# Minibinder variants against a YwqK family antitoxin

The target is a YwqK family antitoxin from a Marinimicrobia bacterium, possibly a single domain of it.

Target sequence: MGIYKKMIRMNLAFNLFFLTHAAIYPQKEYNIDSLIKIDGIYKAIGDKKLPSVIGVYGLNNYKKRFLGNLVNGKKHGTWKEFHPNKRVLVENYKNGNLDGSISLFYKNGQKEWSYKYSNGILNGSYSRWYSNGVKATNGYFENGEPVGFWAWWDKNGEITKKQDFPPKTIGITRGHNQYTDKLDLVK

Starting binder: MLDDLDDDRNFERQYKAMKKYLKRFMKKGPEDNRELAEFLLDILKRNRSNYKNGKISEDDYRRDFKRMYPLFFAFFGYFLSDDELREFRR

Here is the predicted structure of the unmutated complex.
Amino acid sequence: MGIYKKMIRMNLAFNLFFLTHAAIYPQKEYNIDSLIKIDGIYKAIGDKKLPSVIGVYGLNNYKKRFLGNLVNGKKHGTWKEFHPNKRVLVENYKNGNLDGSISLFYKNGQKEWSYKYSNGILNGSYSRWYSNGVKATNGYFENGEPVGFWAWWDKNGEITKKQDFPPKTIGITRGHNQYTDKLDLVK
Amino acid sequence: MLDDLDDDRNFERQYKAMKKYLKRFMKKGPEDNRELAEFLLDILKRNRSNYKNGKISEDDYRRDFKRMYPLFFAFFGYFLSDDELREFRR
């Protein structure tokens, strides 16, 4: 009895790994154009009942392109968007919220930029690269705002700009004047 | 409610401003900024088209638009004047 459950847990862990890194042939797949999103939940057009776990695909010249999975109508795991010039956006979701890295890739497969979300909020490192793999930008976000040390480079790897963004203190701004809050997105 | 009307006007102002500045940077920026501006403009247009076509709700549309702010400001906020940045306040 315990060996059987341990084997199931090990299989689930390996399957989760493949699910998060590449499409594993889901049992049921739906065209993205047959779905609508209402209040954060994807539903079938025409009142069709959806299984609790589905794969979602898009069409390109009649060929399916896997986009990601829905769990109870919410995005979960790795999702892809296909953009002009063969760029690919890769997002990571947990229970309908962005969680983990979001990365855009050049046509040649090199990473163009990457940033992180935590619980649906932009939080963590930010990086950008030129198509030759040279770093273009490094920075950090905290609660949707740029903070700390930011740096920019040209295509030859020479630094072109540095900017320090002091931490933002909600409710009390120590030593700040109001003109340093250029990225304030609050109403 | 009055708050809802102000939110609608603020959102449309912010949408128009972001679209305007992305178009400017797409045409007149350094090559790397130009490609990023084109990418963000494509997202902006897709999101609005999905809303107009009933593929996403208004609340989801507005949330997806606001998700672009940190990226937009990280790349382009430095190049905007204080007056231009004010179009995104509130």

All structures and binding effects below are predictions, not measurements.

## Helices 2 and 3 and the loop between them

Variant 1 changes the binder's phenylalanine 39 to leucine, glycine 54 to asparagine and phenylalanine 75 to tyrosine, for a large predicted loss against its parent, the starting binder. In the parent, Phe39 of helix 2 lies against target His83, Leu89, Leu104 and Trp113, and Phe75 of helix 3 meets target Tyr126. Leucine may fill the first site less well, but the variant cannot be placed reliably, so its contacts are unknown.

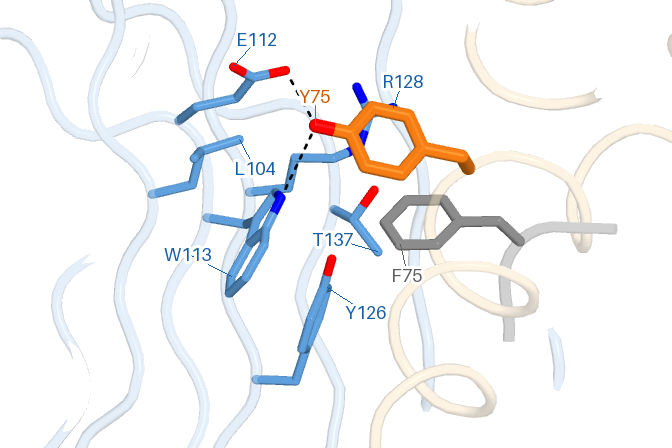
Phenylalanine 75 to tyrosine near target Trp113, Tyr126 and Arg128, with the old side chain gray, the new one orange and target residues blue. In every panel, a dashed line is a polar contact in that particular model; the discussion ignores those that don't recur across predictions.

Variant 2, with leucine 36 to methionine, isoleucine 56 to glutamine and leucine 71 to phenylalanine, ranks worse. The original side chains rest on target Trp113, Lys37 and Tyr115, respectively. Altered shape or polarity could disturb any of these fits, though no dependable pose emerges to show which.

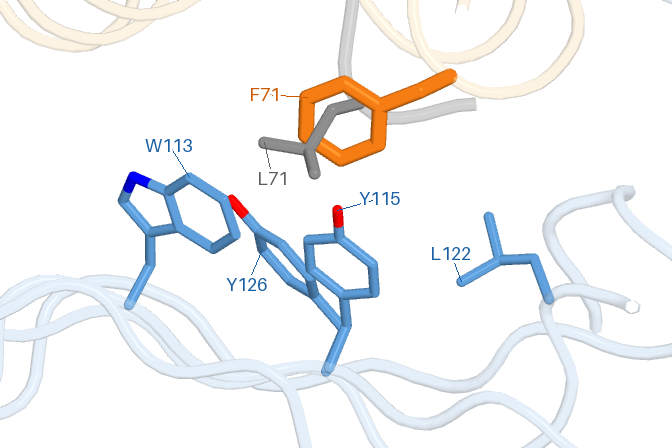
Leucine 71 to phenylalanine near target Trp113, Tyr115 and Tyr126.

Variant 3 combines lysine 55 to arginine, leucine 71 to alanine and arginine 90 to asparagine, and it underperforms badly in silico. The parent's loop residue Lys55 forms a salt bridge with target Asp33 and a backbone hydrogen bond with target Lys37. Arginine keeps the charge, and with the variant's placement uncertain, the contacts leave the loss unexplained.

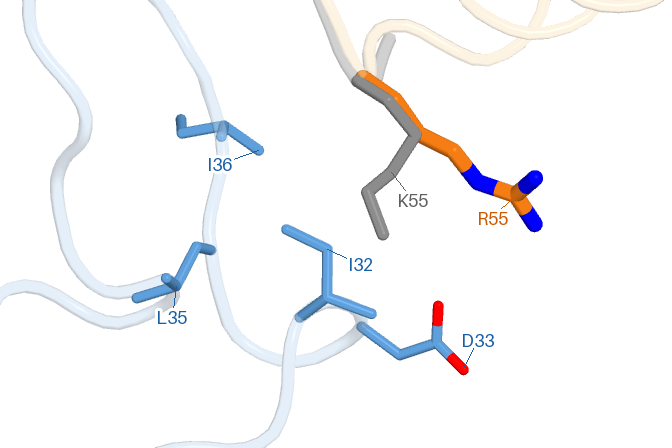
Lysine 55 to arginine near target Ile32, Asp33 and Leu35, with the variant laid onto the parent's pose.

With leucine 71 to alanine, phenylalanine 73 to tyrosine and tyrosine 78 to glutamine, variant 4 gives a predicted loss. The parent's Phe73 sits against target Leu183 and Leu185, greasy neighbours that may not welcome a hydroxyl. The binding mode is again unresolved.

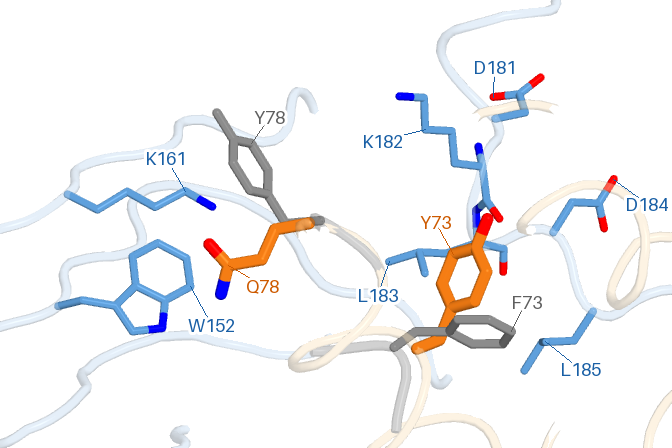
Phenylalanine 73 to tyrosine and tyrosine 78 to glutamine near target Lys161, Leu183 and Leu185, with the variant laid onto the parent's pose.

In variant 5, which changes isoleucine 43 to aspartate, lysine 55 to serine and phenylalanine 75 to leucine, the modelled interface deteriorates sharply. Serine cannot supply the salt bridge to target Asp33, and leucine offers target Tyr126 no aromatic ring. Either could matter, but there is no trustworthy pose to inspect.

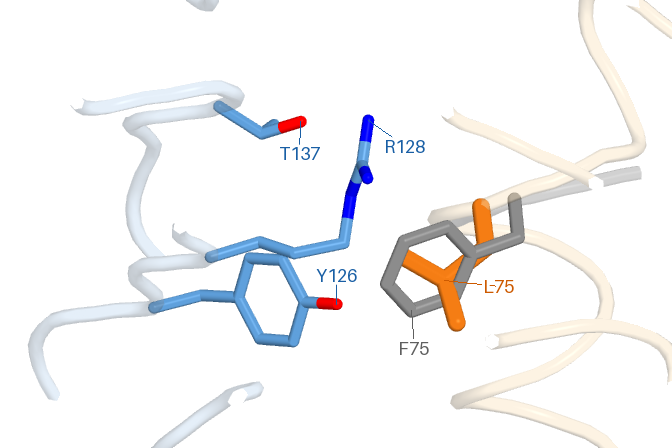
Phenylalanine 75 to leucine near target Tyr126, Arg128 and Thr137.

Variant 6 carries aspartate 32 to glutamate, arginine 46 to glutamate and tyrosine 78 to leucine, and ranks far worse. The parent's Arg46 pairs with target Glu81 and hydrogen-bonds to target His83 and the Phe82 backbone. Reversing its charge plausibly brings repulsion, although this complex too is uncertain. The starting binder remains the parent.

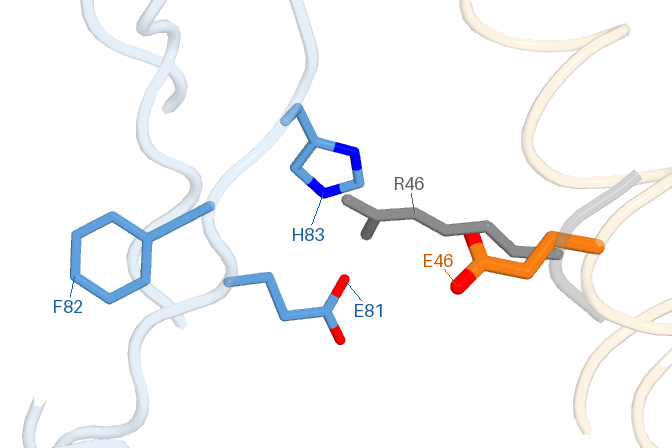
Arginine 46 to glutamate beside target Glu81, Phe82 and His83.

## The target's aromatic surface

Variant 7 changes aspartate 59 to serine, leucine 71 to alanine and glycine 77 to valine, for a large predicted gain. Asp59 lay close to the like-charged target Asp39, whereas serine hydrogen-bonds to it. Val77 reaches target Trp152 and makes a backbone hydrogen bond to target Lys161, where glycine had no lasting contact. The binder repositions, with Ala71 meeting target Trp113 and helix 1 reaching target Asp184 and Val186.

Relieved repulsion and added nonpolar contact probably both help. Ala71 also appears in variants 3 and 4, so it does not ensure a gain. All three substitutions pass into the new parent.

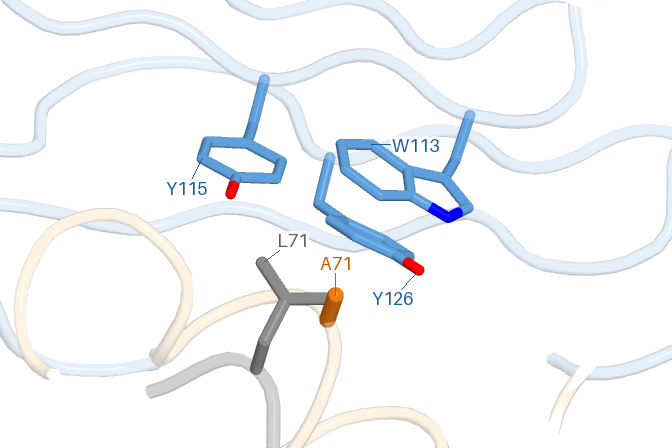
Leucine 71 to alanine near target Trp113, Tyr115 and Tyr126.

Variant 8, with phenylalanine 39 to tyrosine, arginine 62 to tyrosine and phenylalanine 88 to tyrosine, underperforms in silico. Tyr39 gains a hydrogen bond to target His83 but leaves target Trp113, while binder Asp42 loses its own bond to that histidine. Tyr88 trades target Leu185 for Lys182, and Tyr62 settles against target Val186. The hydroxyl at position 39 may simply displace an existing bond while costing aromatic contact.

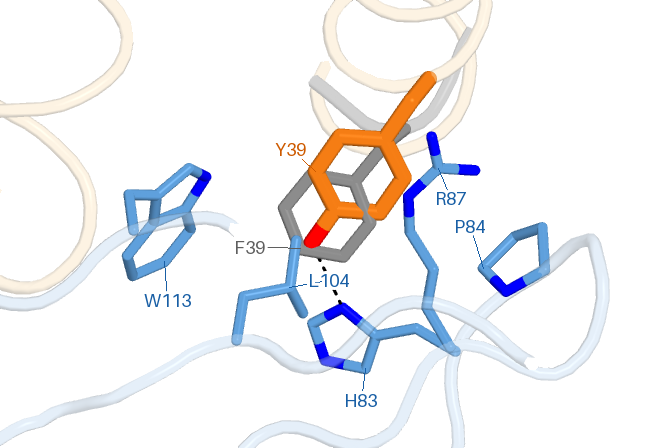
Phenylalanine 39 to tyrosine among target His83, Arg87, Leu104 and Trp113.

## The target's C-terminal segment and the interface rim

Variant 9 introduces arginine 63 to asparagine, lysine 66 to tyrosine and aspartate 82 to glutamine, and ranks about level with the parent. Tyr66 keeps the backbone bond to target Tyr117 and adds contacts with that residue, Leu122 and Asp181. Gln82 gives up the salt bridge to target Lys182, and position 63 stays marginal. Gains and losses may cancel, and the parent is kept.

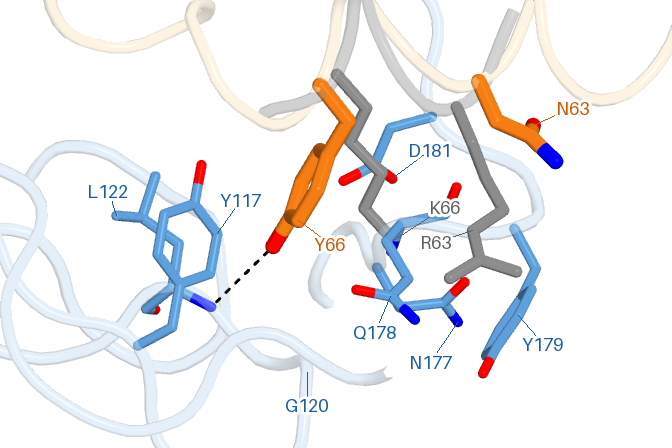
Lysine 66 to tyrosine and arginine 63 to asparagine near target Tyr117, Leu122, Tyr179 and Asp181.

Glutamine 14 to asparagine, alanine 71 to glycine and aspartate 82 to serine leave the modelled interface of variant 10 about as good as the parent's. The pose moves, Asn14 lacks the former bonds to the backbone of target Asp184 and Val186, and Gly71 only grazes target Trp113. Ser82 leaves the interface, while binder Val77 gains target Phe165. The lost contacts appear dispensable or compensated, and the parent stands.

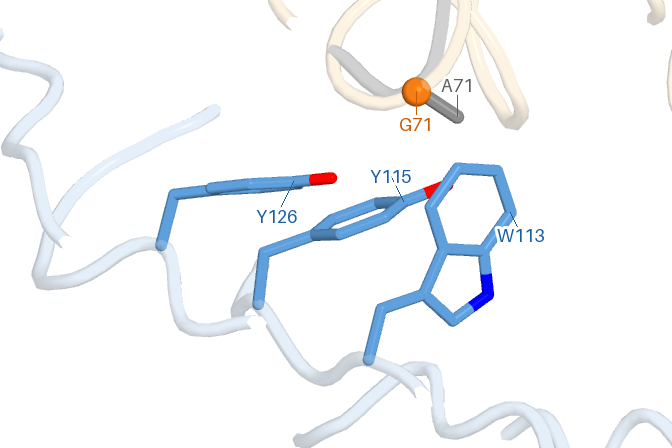
Alanine 71 to glycine near target Trp113, Tyr115 and Tyr126.

Variant 11 changes glutamine 14 to tyrosine, aspartate 32 to tyrosine and proline 70 to valine, with a large predicted loss. Pro70 nestles among target Tyr115, Leu122, Tyr126 and Phe141, but in the altered pose neither Val70 nor Tyr14 holds a contact. Tyr32 lies against target Arg128 and Tyr130, giving up a salt bridge to target Lys155. Since variant 10 tolerates losing the Gln14 contacts, the vacated proline site is a likelier cause.

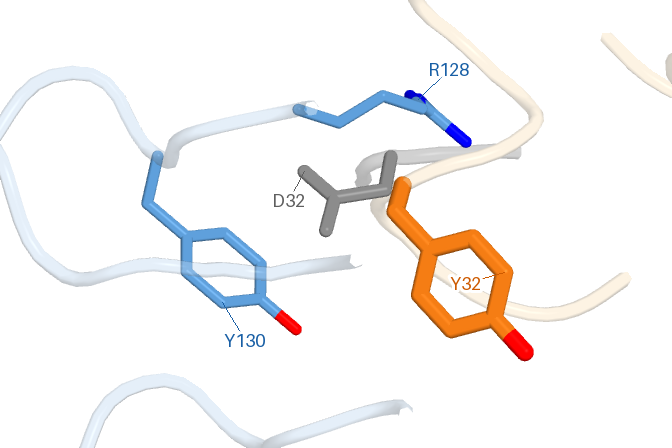
Aspartate 32 to tyrosine beside target Arg128 and Tyr130, with the parent laid onto the variant's pose.

## The charged patches around target Glu91 and Arg128

Variant 12, with aspartate 32 to phenylalanine, arginine 67 to glutamate and arginine 90 to alanine, ranks worse. Arg67 forms salt bridges with target Glu81 and Glu91. Glutamate loses both, and probably suits this acidic patch poorly. Phe32 spreads over target Arg128, Trp129, Tyr130 and Ala136 at the expense of the bridge to Lys155, while position 90 had little contact to lose.

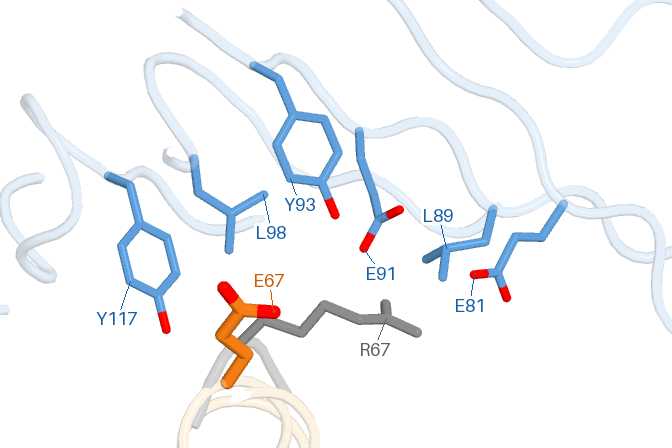
Arginine 67 to glutamate near target Glu81, Glu91 and Leu98.

Variant 13 brings together asparagine 33 to aspartate, arginine 67 to lysine and valine 77 to tryptophan, and the modelled interface improves. Previously out of contact, position 33 now forms a salt bridge with target Arg128. Lys67 retains both glutamate partners and lies along target Leu98 and Ile102, despite the nearby positive charge of target Lys75. Trp77 keeps valine's contacts, extends to target Phe165, Tyr179, Lys182 and Leu183, and hydrogen-bonds to target Gln163.

The large indole seems to fill space that valine left open, though no substitution is isolated here. This variant becomes the parent.

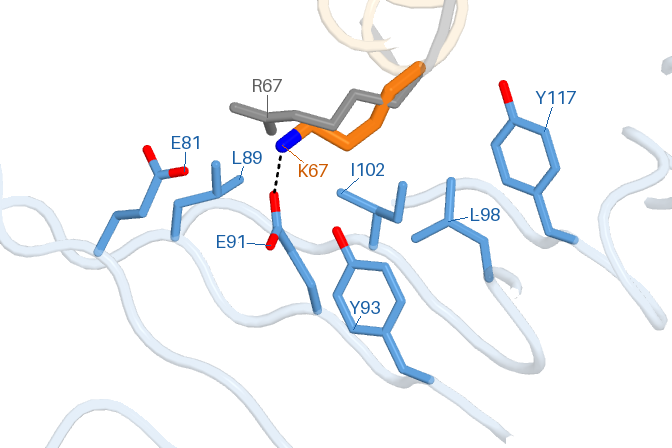
Arginine 67 to lysine near target Glu81, Glu91, Leu98 and Ile102.

## The middle of helix 3

Variant 14 changes asparagine 10 to lysine, lysine 55 to glutamate and alanine 74 to leucine, and underperforms heavily in silico. Glu55 loses the hydrogen bonds to the backbone of target Ile32, Leu35 and Lys37. Leu74 adds target Phe141 and Trp150 but drops alanine's backbone bond to target Trp152, and Lys10 makes no lasting contact. The pose changes, perhaps because the loop is released or because leucine crowds a tight site.

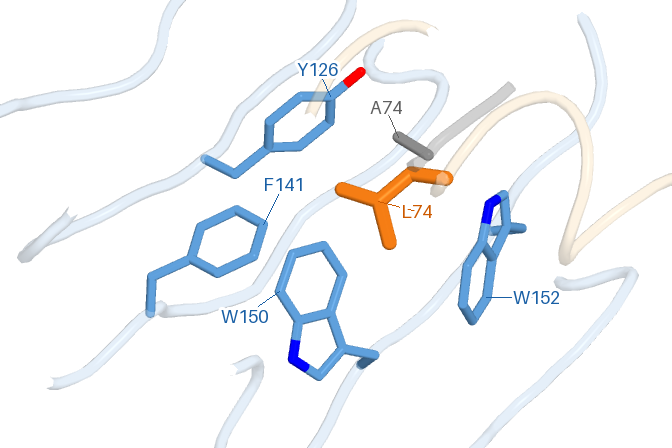
Alanine 74 to leucine among target Tyr126, Phe141, Trp150 and Trp152.

A predicted loss follows in variant 15, which carries lysine 67 to arginine, proline 70 to lysine and arginine 89 to tryptophan. Lys70 leaves the proline site for target Gly144 and Glu145. In the displaced binder, Arg67 touches only target Leu98, and Trp89 remains peripheral. Arginine reached both glutamates in the earlier parent, so their loss may stem from the change at position 70.

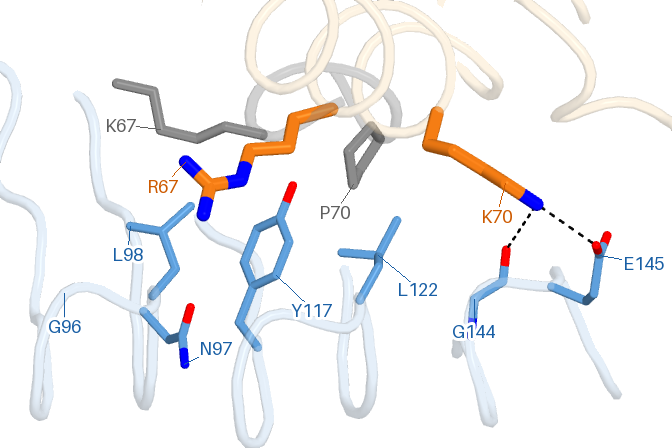
Lysine 67 to arginine and proline 70 to lysine near target Leu98, Leu122, Gly144 and Glu145.

Variant 16, with proline 30 to glutamate, arginine 46 to histidine and proline 70 to tyrosine, ranks far worse. His46 loses the hydrogen bond to target His83, and position 30 stays outside the interface. Tyr70 still meets target Tyr115, Leu122 and Phe141, but the binder moves and its helix 1 loses contacts with target Asp184 to Val186. Tyrosine may be too bulky to sit as proline does.

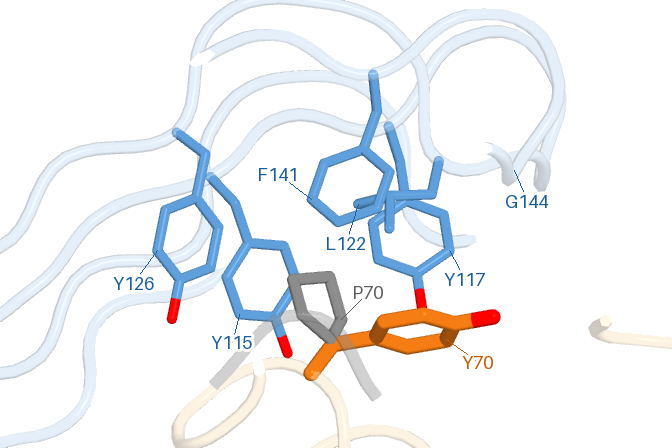
Proline 70 to tyrosine among target Tyr115, Leu122, Tyr126 and Phe141.

## The final design

Variant 13 is the best overall, ranking far above the start with a confidently predicted interface. It carries Asp33, Ser59, Lys67, Ala71 and Trp77.

Final binder: MLDDLDDDRNFERQYKAMKKYLKRFMKKGPEDDRELAEFLLDILKRNRSNYKNGKISESDYRRDFKKMYPAFFAFFWYFLSDDELREFRR

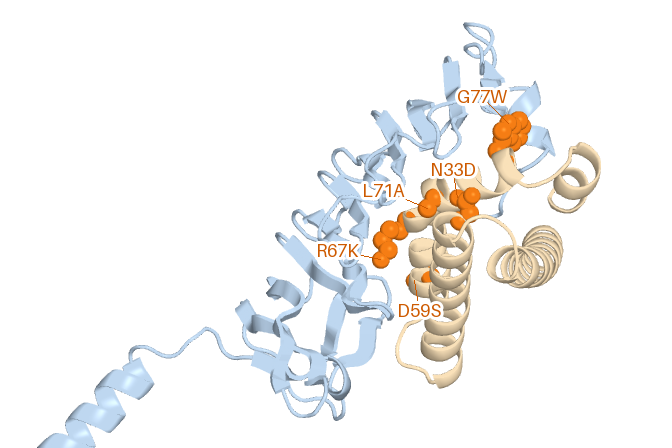
The final complex, with the target pale blue, the binder pale orange and side chains that differ from the start as orange spheres.

## What the target wants

Because substitutions always come in groups, preferences at single positions are inferences. The predictions favor a largely nonpolar face on binder helix 3. It has proline at 70 among the target's aromatic rings, small residues at 71 and 74, phenylalanine at 73, and tryptophan at 77 between target Trp152 and Leu183. On helix 2, they favor phenylalanine at 39, against target His83 and Trp113.

Around this core, the favored binder residues are a positive side chain at 67 for target Glu81 and Glu91, aspartate at 33 for target Arg128, and neutral serine at 59 beside target Asp39. Binder Arg46 bonds to target His83, and Lys55 ties the loop to the target backbone. Binder positions 14 and 82 appear more forgiving.

The predictions argue against placing acidic binder residues at 46, 55, 59 or 67, or enlarging Ala74. Every variant that replaces Asp32, Phe39, Arg46, Lys55 or Pro70 ranks worse, even where the new side chain makes contacts of its own.